The target was a DUF5648 domain-containing protein from unclassified Cyanobacteriota.

Target sequence: MSIITPVYEYYAETPIWRYQYSPSPDIGEGWKRSGVAFFAFGSGEPNTVPVYRFFAKDPWRYYYSTNSTPPQGWLQDGPAFYAYKAQPASGSIPLYQYSAQNPWRYQYSLKDDLVSSGKAPGWTFEDAAFYIFDATPAV

Starting minibinder sequence: DIETLIEAHNEITDEVGYDNVLALEIQEATRDKDGKAATLKILYKLKDGRTVLADIDFVKREFTYEIIN

The predicted pose of the binder on its target:
Amino acid sequence: MSIITPVYEYYAETPIWRYQYSPSPDIGEGWKRSGVAFFAFGSGEPNTVPVYRFFAKDPWRYYYSTNSTPPQGWLQDGPAFYAYKAQPASGSIPLYQYSAQNPWRYQYSLKDDLVSSGKAPGWTFEDAAFYIFDATPAV
Amino acid sequence: DIETLIEAHNEITDEVGYDNVLALEIQEATRDKDGKAATLKILYKLKDGRTVLADIDFVKREFTYEIIN
């Protein structure tokens, strides 16, 4: 029996345009919940690893990675949820990372074609970040 | 096609409240002949003691759910 968790996208415009992803249904003042972005795992799911939340200032921004070491200029803010670092044979799908400037910010999506299809002007596609729940568990 | 699960989750949480959900437990899952997700049965455990049993059909892109007091 597997336990999954919804991961919500949160959006803020003030003081600066930024996104967060969290299983929590409420992350405090100033954030608007856009909706469920994907489904991931809680701690204890076999073969999953923590996905760490990183944050930085100037501009205020968030980034998510299975690498626990913060990039230069970032601080780690602990595990946000659990996912697969490498894609298992079945039971997962990629979650794709996108970045943009003015302000510097990240967004995550199940779609790999937002830039190539013209639907995300100003964004850069950065390939799969990690692998999250597909509707069918791995066998 | 994770989209059907997202739609189901949105409708369930609109009804029971986003902050009322404790856990989503997979009860049952099936695949079609090509190995793709076909159906999913999920149990929602709620903070108020109720449960929601959701049935997702990815082939038909349909879902139903029942709130159990």

All structures and binding changes described here were predicted by computer, and none was measured in the laboratory.

## Mutant 1: Ala37Pro

Computed binding went up with Ala37Pro, in a binder loop, and the substitution was kept. Alanine had rested against target Ala135 and Thr136; proline held both and also reached Asp134. Its ring may have stiffened the loop in a useful shape, although contacts along the binder's first strand shifted too.

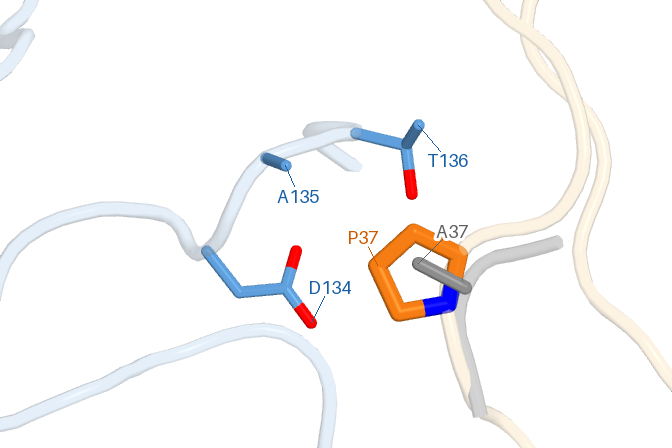
Ala37Pro with target Asp134, Ala135 and Thr136, showing the old side chain in gray, the new one in orange and target residues in blue. Only one of the repeated predictions is pictured each time, with dashes for its possible hydrogen bonds; some don't hold up in repeat predictions, and the text doesn't count them.

## Mutant 2: Tyr18Phe

Tyr18Phe, in another binder loop, left predicted binding about the same and was not adopted. Both rings lay against target Pro25 and Arg33, and phenylalanine also touched Tyr8. The binder's tyrosine hydroxyl therefore seemed to contribute little.

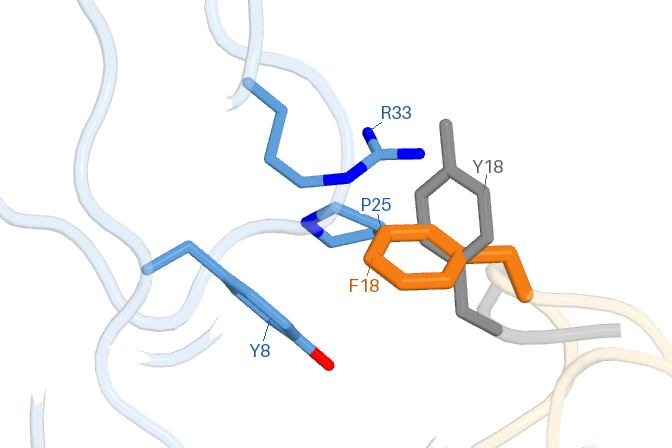
Tyr18Phe beside target Tyr8, Pro25 and Arg33.

## Mutant 3: Arg31Phe

Arg31Phe, in the binder's first strand, came out behind in the prediction and was dropped. Arginine had formed a salt bridge with target Asp134 and a hydrogen bond to the backbone of Thr136, whereas phenylalanine found no lasting partner. Binder Ile26 and Ala29 also lost touch with target Pro137 and Thr136, respectively, suggesting a looser hold on the target's C-terminal loop.

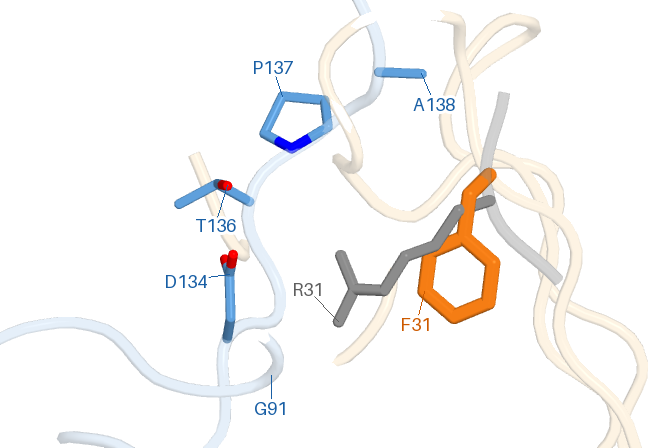
Arg31Phe with target Gly91, Asp134, Thr136, Pro137 and Ala138.

## Mutant 4: Tyr18Ile

The binder loop substitution Tyr18Ile was expected to enhance affinity, and it joined Pro37 in the best design so far. Isoleucine preserved the contacts with target Pro25 and Arg33 and added Tyr8, while binder Arg31 gained a hydrogen bond to the backbone of target Pro137. Phenylalanine had also reached target Tyr8 without benefit, so the smaller, branched shape may have mattered more than that contact.

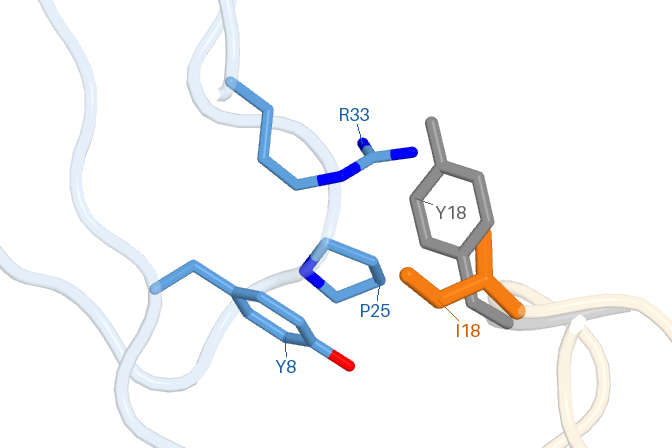
Tyr18Ile beside target Tyr8, Pro25 and Arg33.

## Mutant 5: Ile6Arg

With Ile6Arg, in the binder's first helix, computed binding hardly moved, and isoleucine stayed. It had leaned on target Val36 and Phe39. Arginine still touched Val36 and hydrogen-bonded to the target backbone there and at Ala37, but gave up Phe39. The polar gains may have merely offset the lost nonpolar contact.

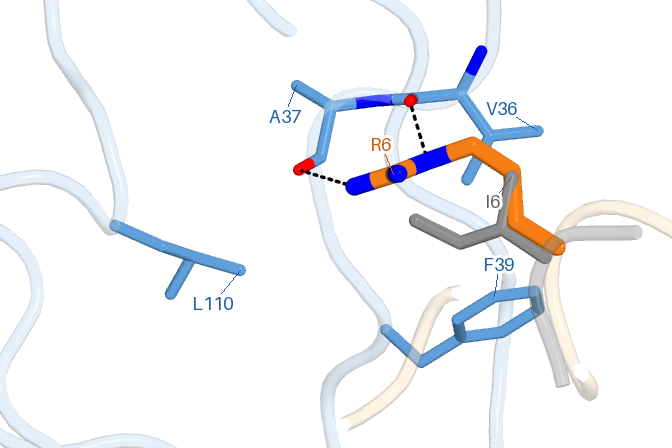
Ile6Arg with target Val36, Ala37, Phe39 and Leu110.

## Mutant 6: Leu40Met

Leu40Met, in the binder's second strand, came out level in the prediction and was set aside. Leucine had only grazed target Ala135, while the longer, flexible methionine settled against it. Either nonpolar side chain appeared adequate here.

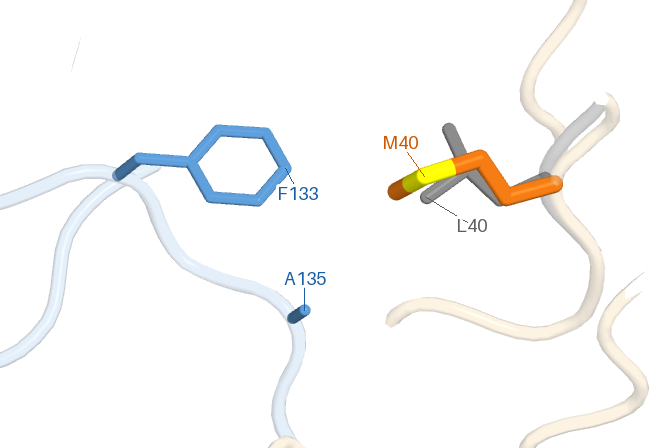
Leu40Met near target Phe133 and Ala135.

## Mutant 7: His9Ala

Computed binding went down with His9Ala, so the binder's first helix kept its histidine. The imidazole had contacted target Pro6 and Phe39 and made a hydrogen bond with Tyr8; alanine retained only Phe39. Binder Asn10 picked up contacts with target Val36, but these apparently could not replace a ring that supplied both packing and a polar partner.

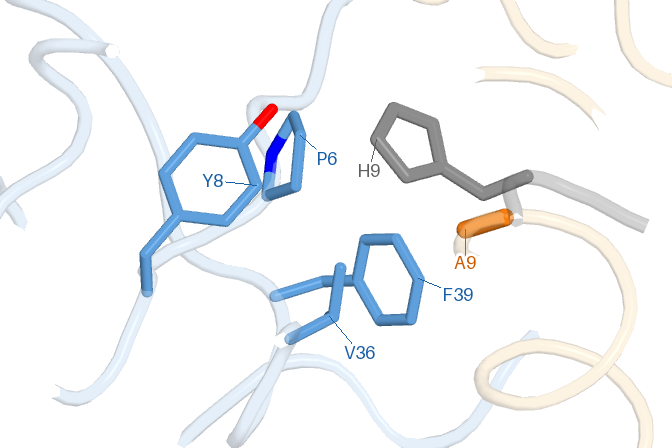
His9Ala with target Pro6, Tyr8, Val36 and Phe39.

## Mutant 8: Leu24Trp

Leu24Trp, in the binder's first strand, was expected to reduce affinity sharply and was discarded. Leucine had fitted against target Ile4 and Pro6 while its backbone hydrogen-bonded to that of Ile4. Tryptophan touched target Thr5 and Phe39 as well, but the backbone bond was gone. The bulky indole probably held the paired strands apart.

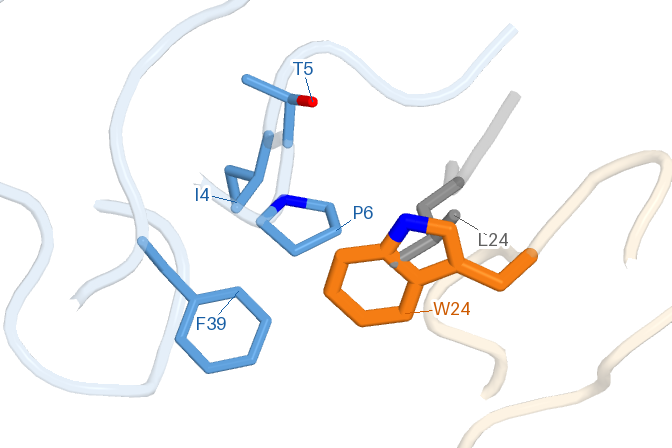
Leu24Trp with target Ile4, Thr5, Pro6 and Phe39.

## Mutant 9: Leu24Phe

Leu24Phe, at the same binder position, came out far behind the best design so far in the prediction, and leucine remained. Phenylalanine touched only target Ile4, losing both Pro6 and the backbone hydrogen bond. The backbone bond between binder Ile26 and target Ser2 disappeared too. Both aromatic mutants thus suggested that strand pairing could not accommodate a large ring here.

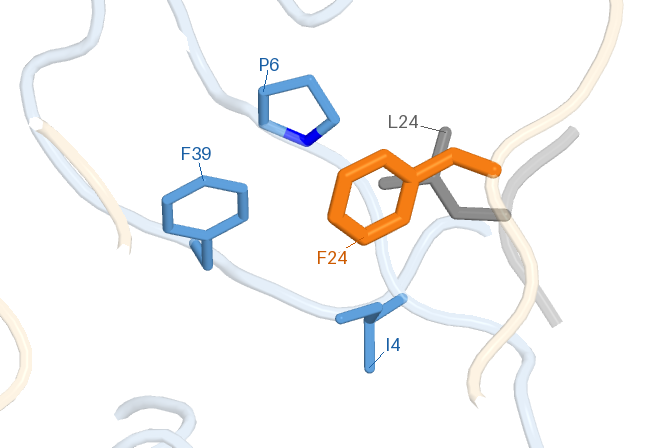
Leu24Phe with target Ile4, Pro6 and Phe39.

## Mutant 10: Ile18Val

Ile18Val made little difference to computed binding, and the binder loop kept isoleucine. The shorter valine reached target Pro25 but no longer Tyr8 or Arg33. This supported the idea that a compact, beta-branched residue counted for more here than the reach of its contacts.

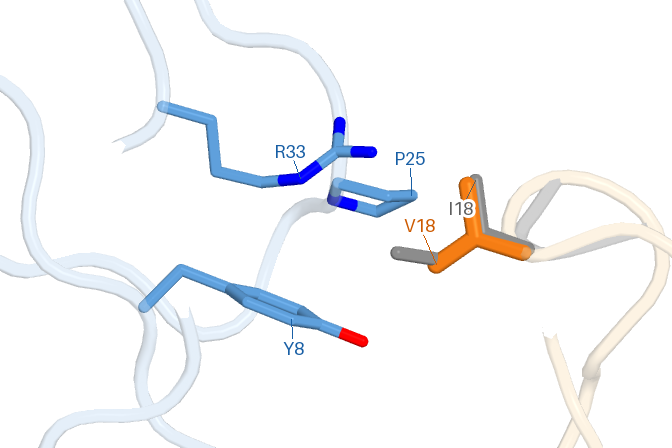
Ile18Val beside target Tyr8, Pro25 and Arg33.

## Mutant 11: Ile26Val

Ile26Val, in the binder's first strand, came out ahead in the prediction and was carried forward with Pro37 and Ile18. Valine maintained the backbone hydrogen bond with target Ser2 and the packing against Ile4 and Pro137, but let go of Phe133. Among other shifts, binder Ile2 gained target Leu110 and binder Phe58 gained target Thr136. The smaller side chain may have let the surfaces settle together, though the contacts offered no clear cause.

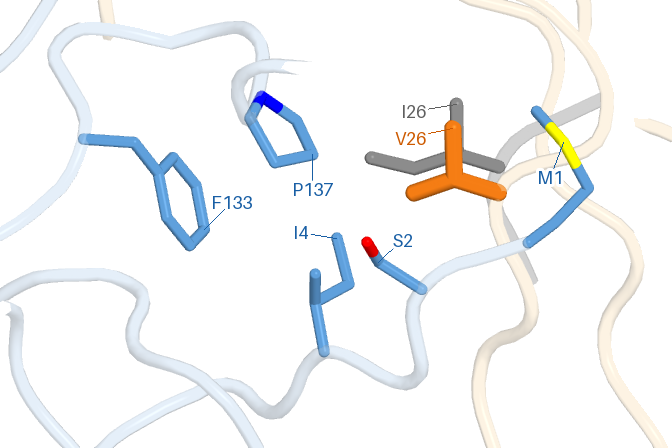
Ile26Val with target Met1, Ser2, Ile4, Phe133 and Pro137.

## Mutant 12: Ala29Gln

Predicted affinity was essentially unchanged by Ala29Gln, further along that binder strand, and the substitution was not kept. Alanine had sat against target Thr136, whereas glutamine only brushed Phe133. Other binder residues gained and lost contacts around the target's C-terminal segment, apparently to no net effect.

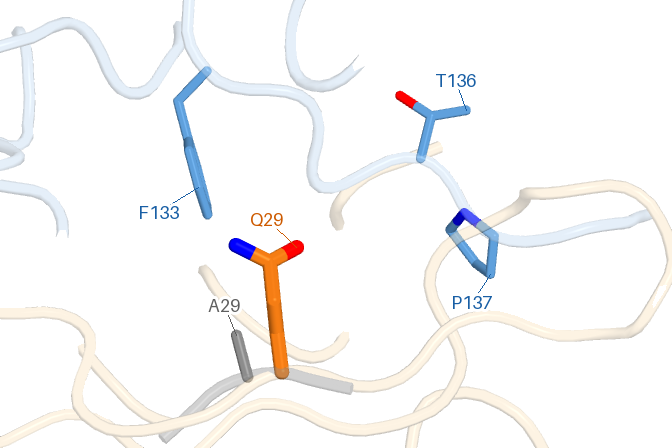
Ala29Gln near target Phe133, Thr136 and Pro137.

## Mutant 13: Leu5Met

Leu5Met, in the binder's first helix, roughly tied with the best design so far in the prediction and was passed over. Methionine kept leucine's contact with target Phe39 and extended to Ala135. Both hydrophobic chains seemed able to cover the aromatic ring.

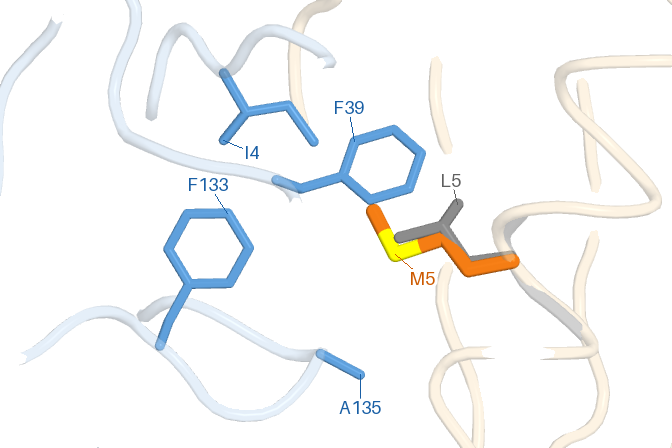
Leu5Met with target Ile4, Phe39, Phe133 and Ala135.

## Mutant 14: Val26Asp

Val26Asp, in the binder's first strand, sent computed binding steeply down and was rejected. Aspartate kept the backbone pairing with target Ser2, added another hydrogen bond there and touched Met1, but abandoned Ile4 and Pro137. Binder Ala29 and Arg31 also lost contacts with target Thr136. A carboxylate is costly to strip of water, which probably made it a poor match for this nonpolar patch.

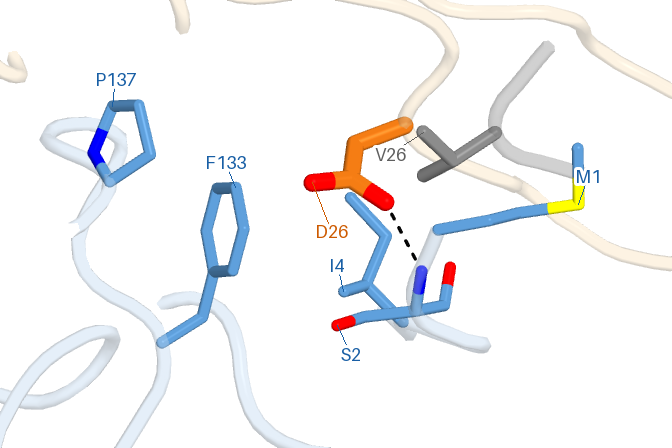
Val26Asp with target Met1, Ser2, Ile4, Phe133 and Pro137.

## Mutant 15: Glu25Gln

Glu25Gln was expected to leave affinity much as it was, so the binder's first strand retained glutamate. Both side chains rested on target Ile3, and the negative charge appeared unimportant to that contact.

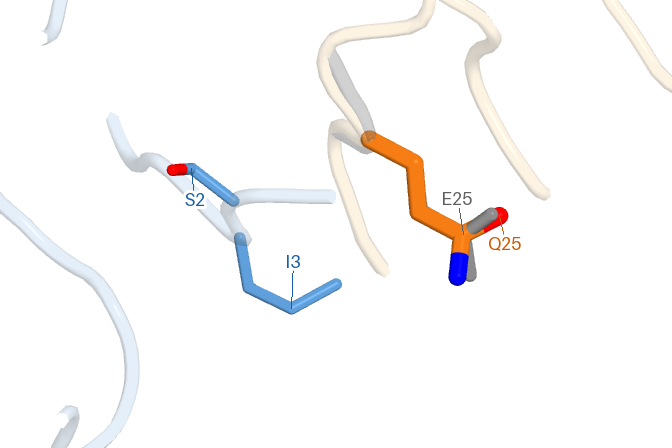
Glu25Gln beside target Ser2 and Ile3.

## Mutant 16: Val26Ala

After Val26Ala, computed binding held about steady, and valine stayed in the binder. Alanine preserved the backbone bond with target Ser2 and the contact with Ile4. It lost target Pro137, which binder Leu40 picked up. Taken with the isoleucine and aspartate results, this suggested a preference for a small nonpolar residue.

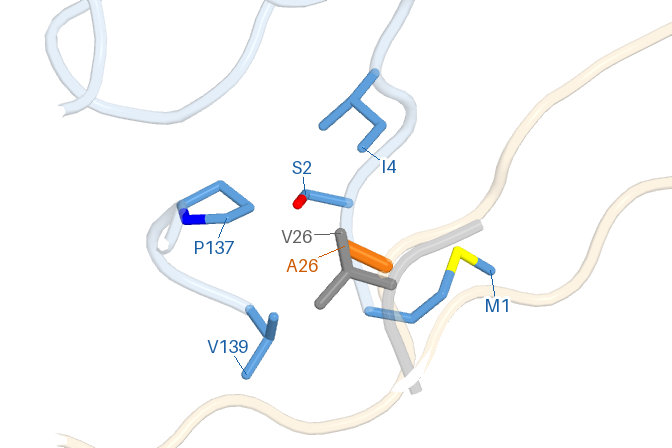
Val26Ala with target Met1, Ser2, Ile4, Pro137 and Val139.

## Mutant 17: Arg31Glu

The charge reversal Arg31Glu, in the binder's first strand, came out about even in the prediction and was not adopted. Glutamate lost the salt bridge to target Asp134 and the hydrogen bonds to Thr136, lying against Pro137 instead. The salt bridge therefore seemed dispensable. Phenylalanine may have fared worse because it kept no steady contact, or because this position suited a flexible polar chain.

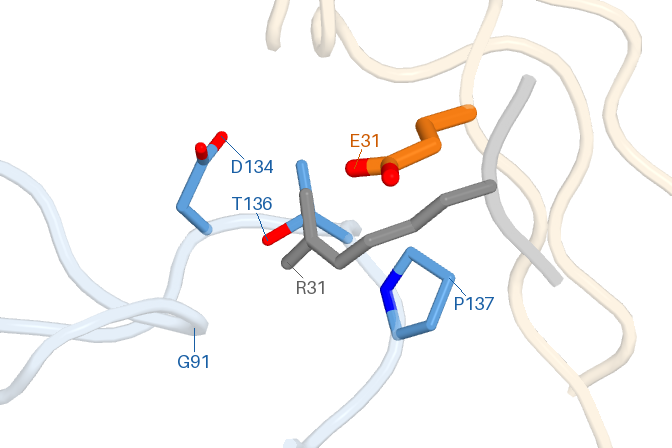
Arg31Glu with target Gly91, Asp134, Thr136 and Pro137.

## Mutant 18: Leu40Arg

Leu40Arg, in the binder's second strand, was expected to reduce affinity greatly and was dropped. In the best design so far, leucine touched target Thr136. Arginine instead met target Ala135 and hydrogen-bonded to its backbone, while binder Phe58 lost target Thr136. Since methionine had been tolerated, the likely problem was a large charged group with no salt bridge to the target to compensate.

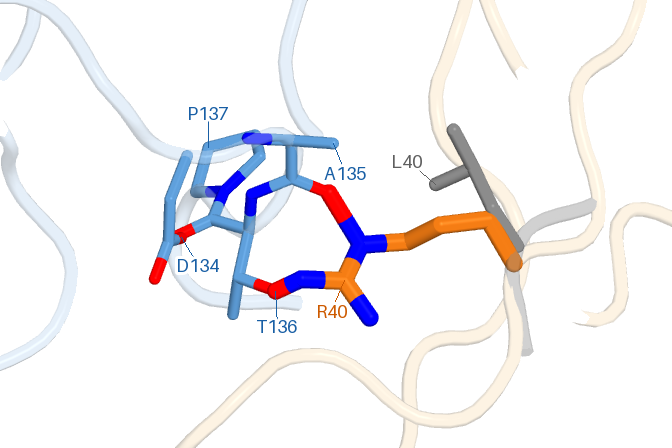
Leu40Arg with target Asp134, Ala135, Thr136 and Pro137.

## Mutant 19: Leu5Lys

Leu5Lys, in the binder's first helix, fell far behind in the prediction and was not kept. Lysine still met target Phe39, and added Phe133 and a hydrogen bond to the backbone of Asp134. However, binder Arg31, Pro37 and Phe58 each lost a contact with the target's C-terminal loop. Methionine, of similar length, had been accepted, which pointed to the cost of placing a charge beside nonpolar residues.

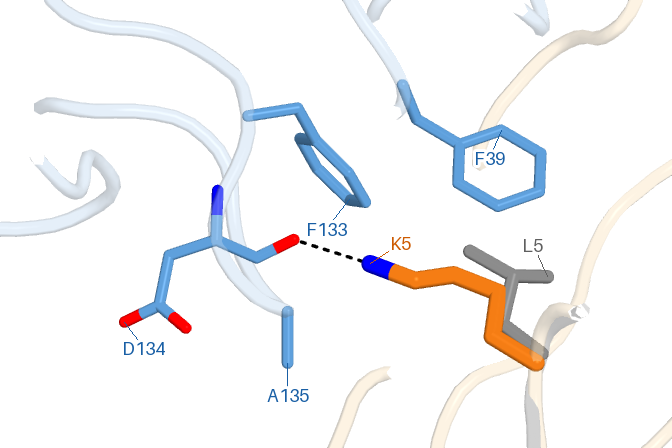
Leu5Lys with target Phe39, Phe133, Asp134 and Ala135.

## The final design

The best design overall combined Ala37Pro, Tyr18Ile and Ile26Val, and it came out far ahead of the starting binder in the prediction, with a confidently modelled interface.

Final sequence: DIETLIEAHNEITDEVGIDNVLALEVQEATRDKDGKPATLKILYKLKDGRTVLADIDFVKREFTYEIIN

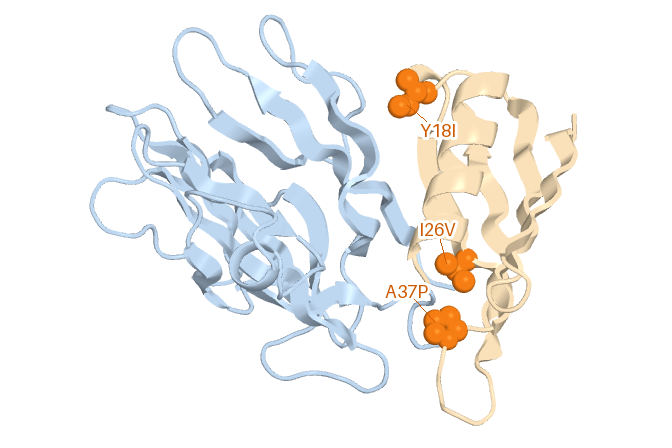
The final complex, with the target in pale blue, the binder in pale orange and the side chains of binder Ile18, Val26 and Pro37 as orange spheres.

## What this target wants from a binder

The predictions favored a binder strand paired with the target's N-terminus, through backbone hydrogen bonds from binder Leu24 and Val26 to target Ile4 and Ser2, respectively. Leucine suited position 24, and valine or alanine suited position 26. On the binder helix, they favored leucine or methionine at position 5 against target Phe39, and histidine over alanine at position 9, beside target Pro6 and Tyr8.

In the binder loops, the preferred residues were isoleucine or valine at position 18, against target Pro25, and proline at position 37, against target Asp134 to Thr136. Binder position 40 accepted nonpolar leucine or methionine, while positions 6, 25, 29 and 31 each tolerated a polar replacement.

The substitutions to avoid were aromatic rings at binder positions 24 and 31, removal of the His9 ring, and the charged residues tried at positions 5, 26 and 40. Each of those charged residues made a new hydrogen bond yet sharply lowered computed binding, suggesting that a well-fitted nonpolar side chain was worth more at these sites than an added polar contact.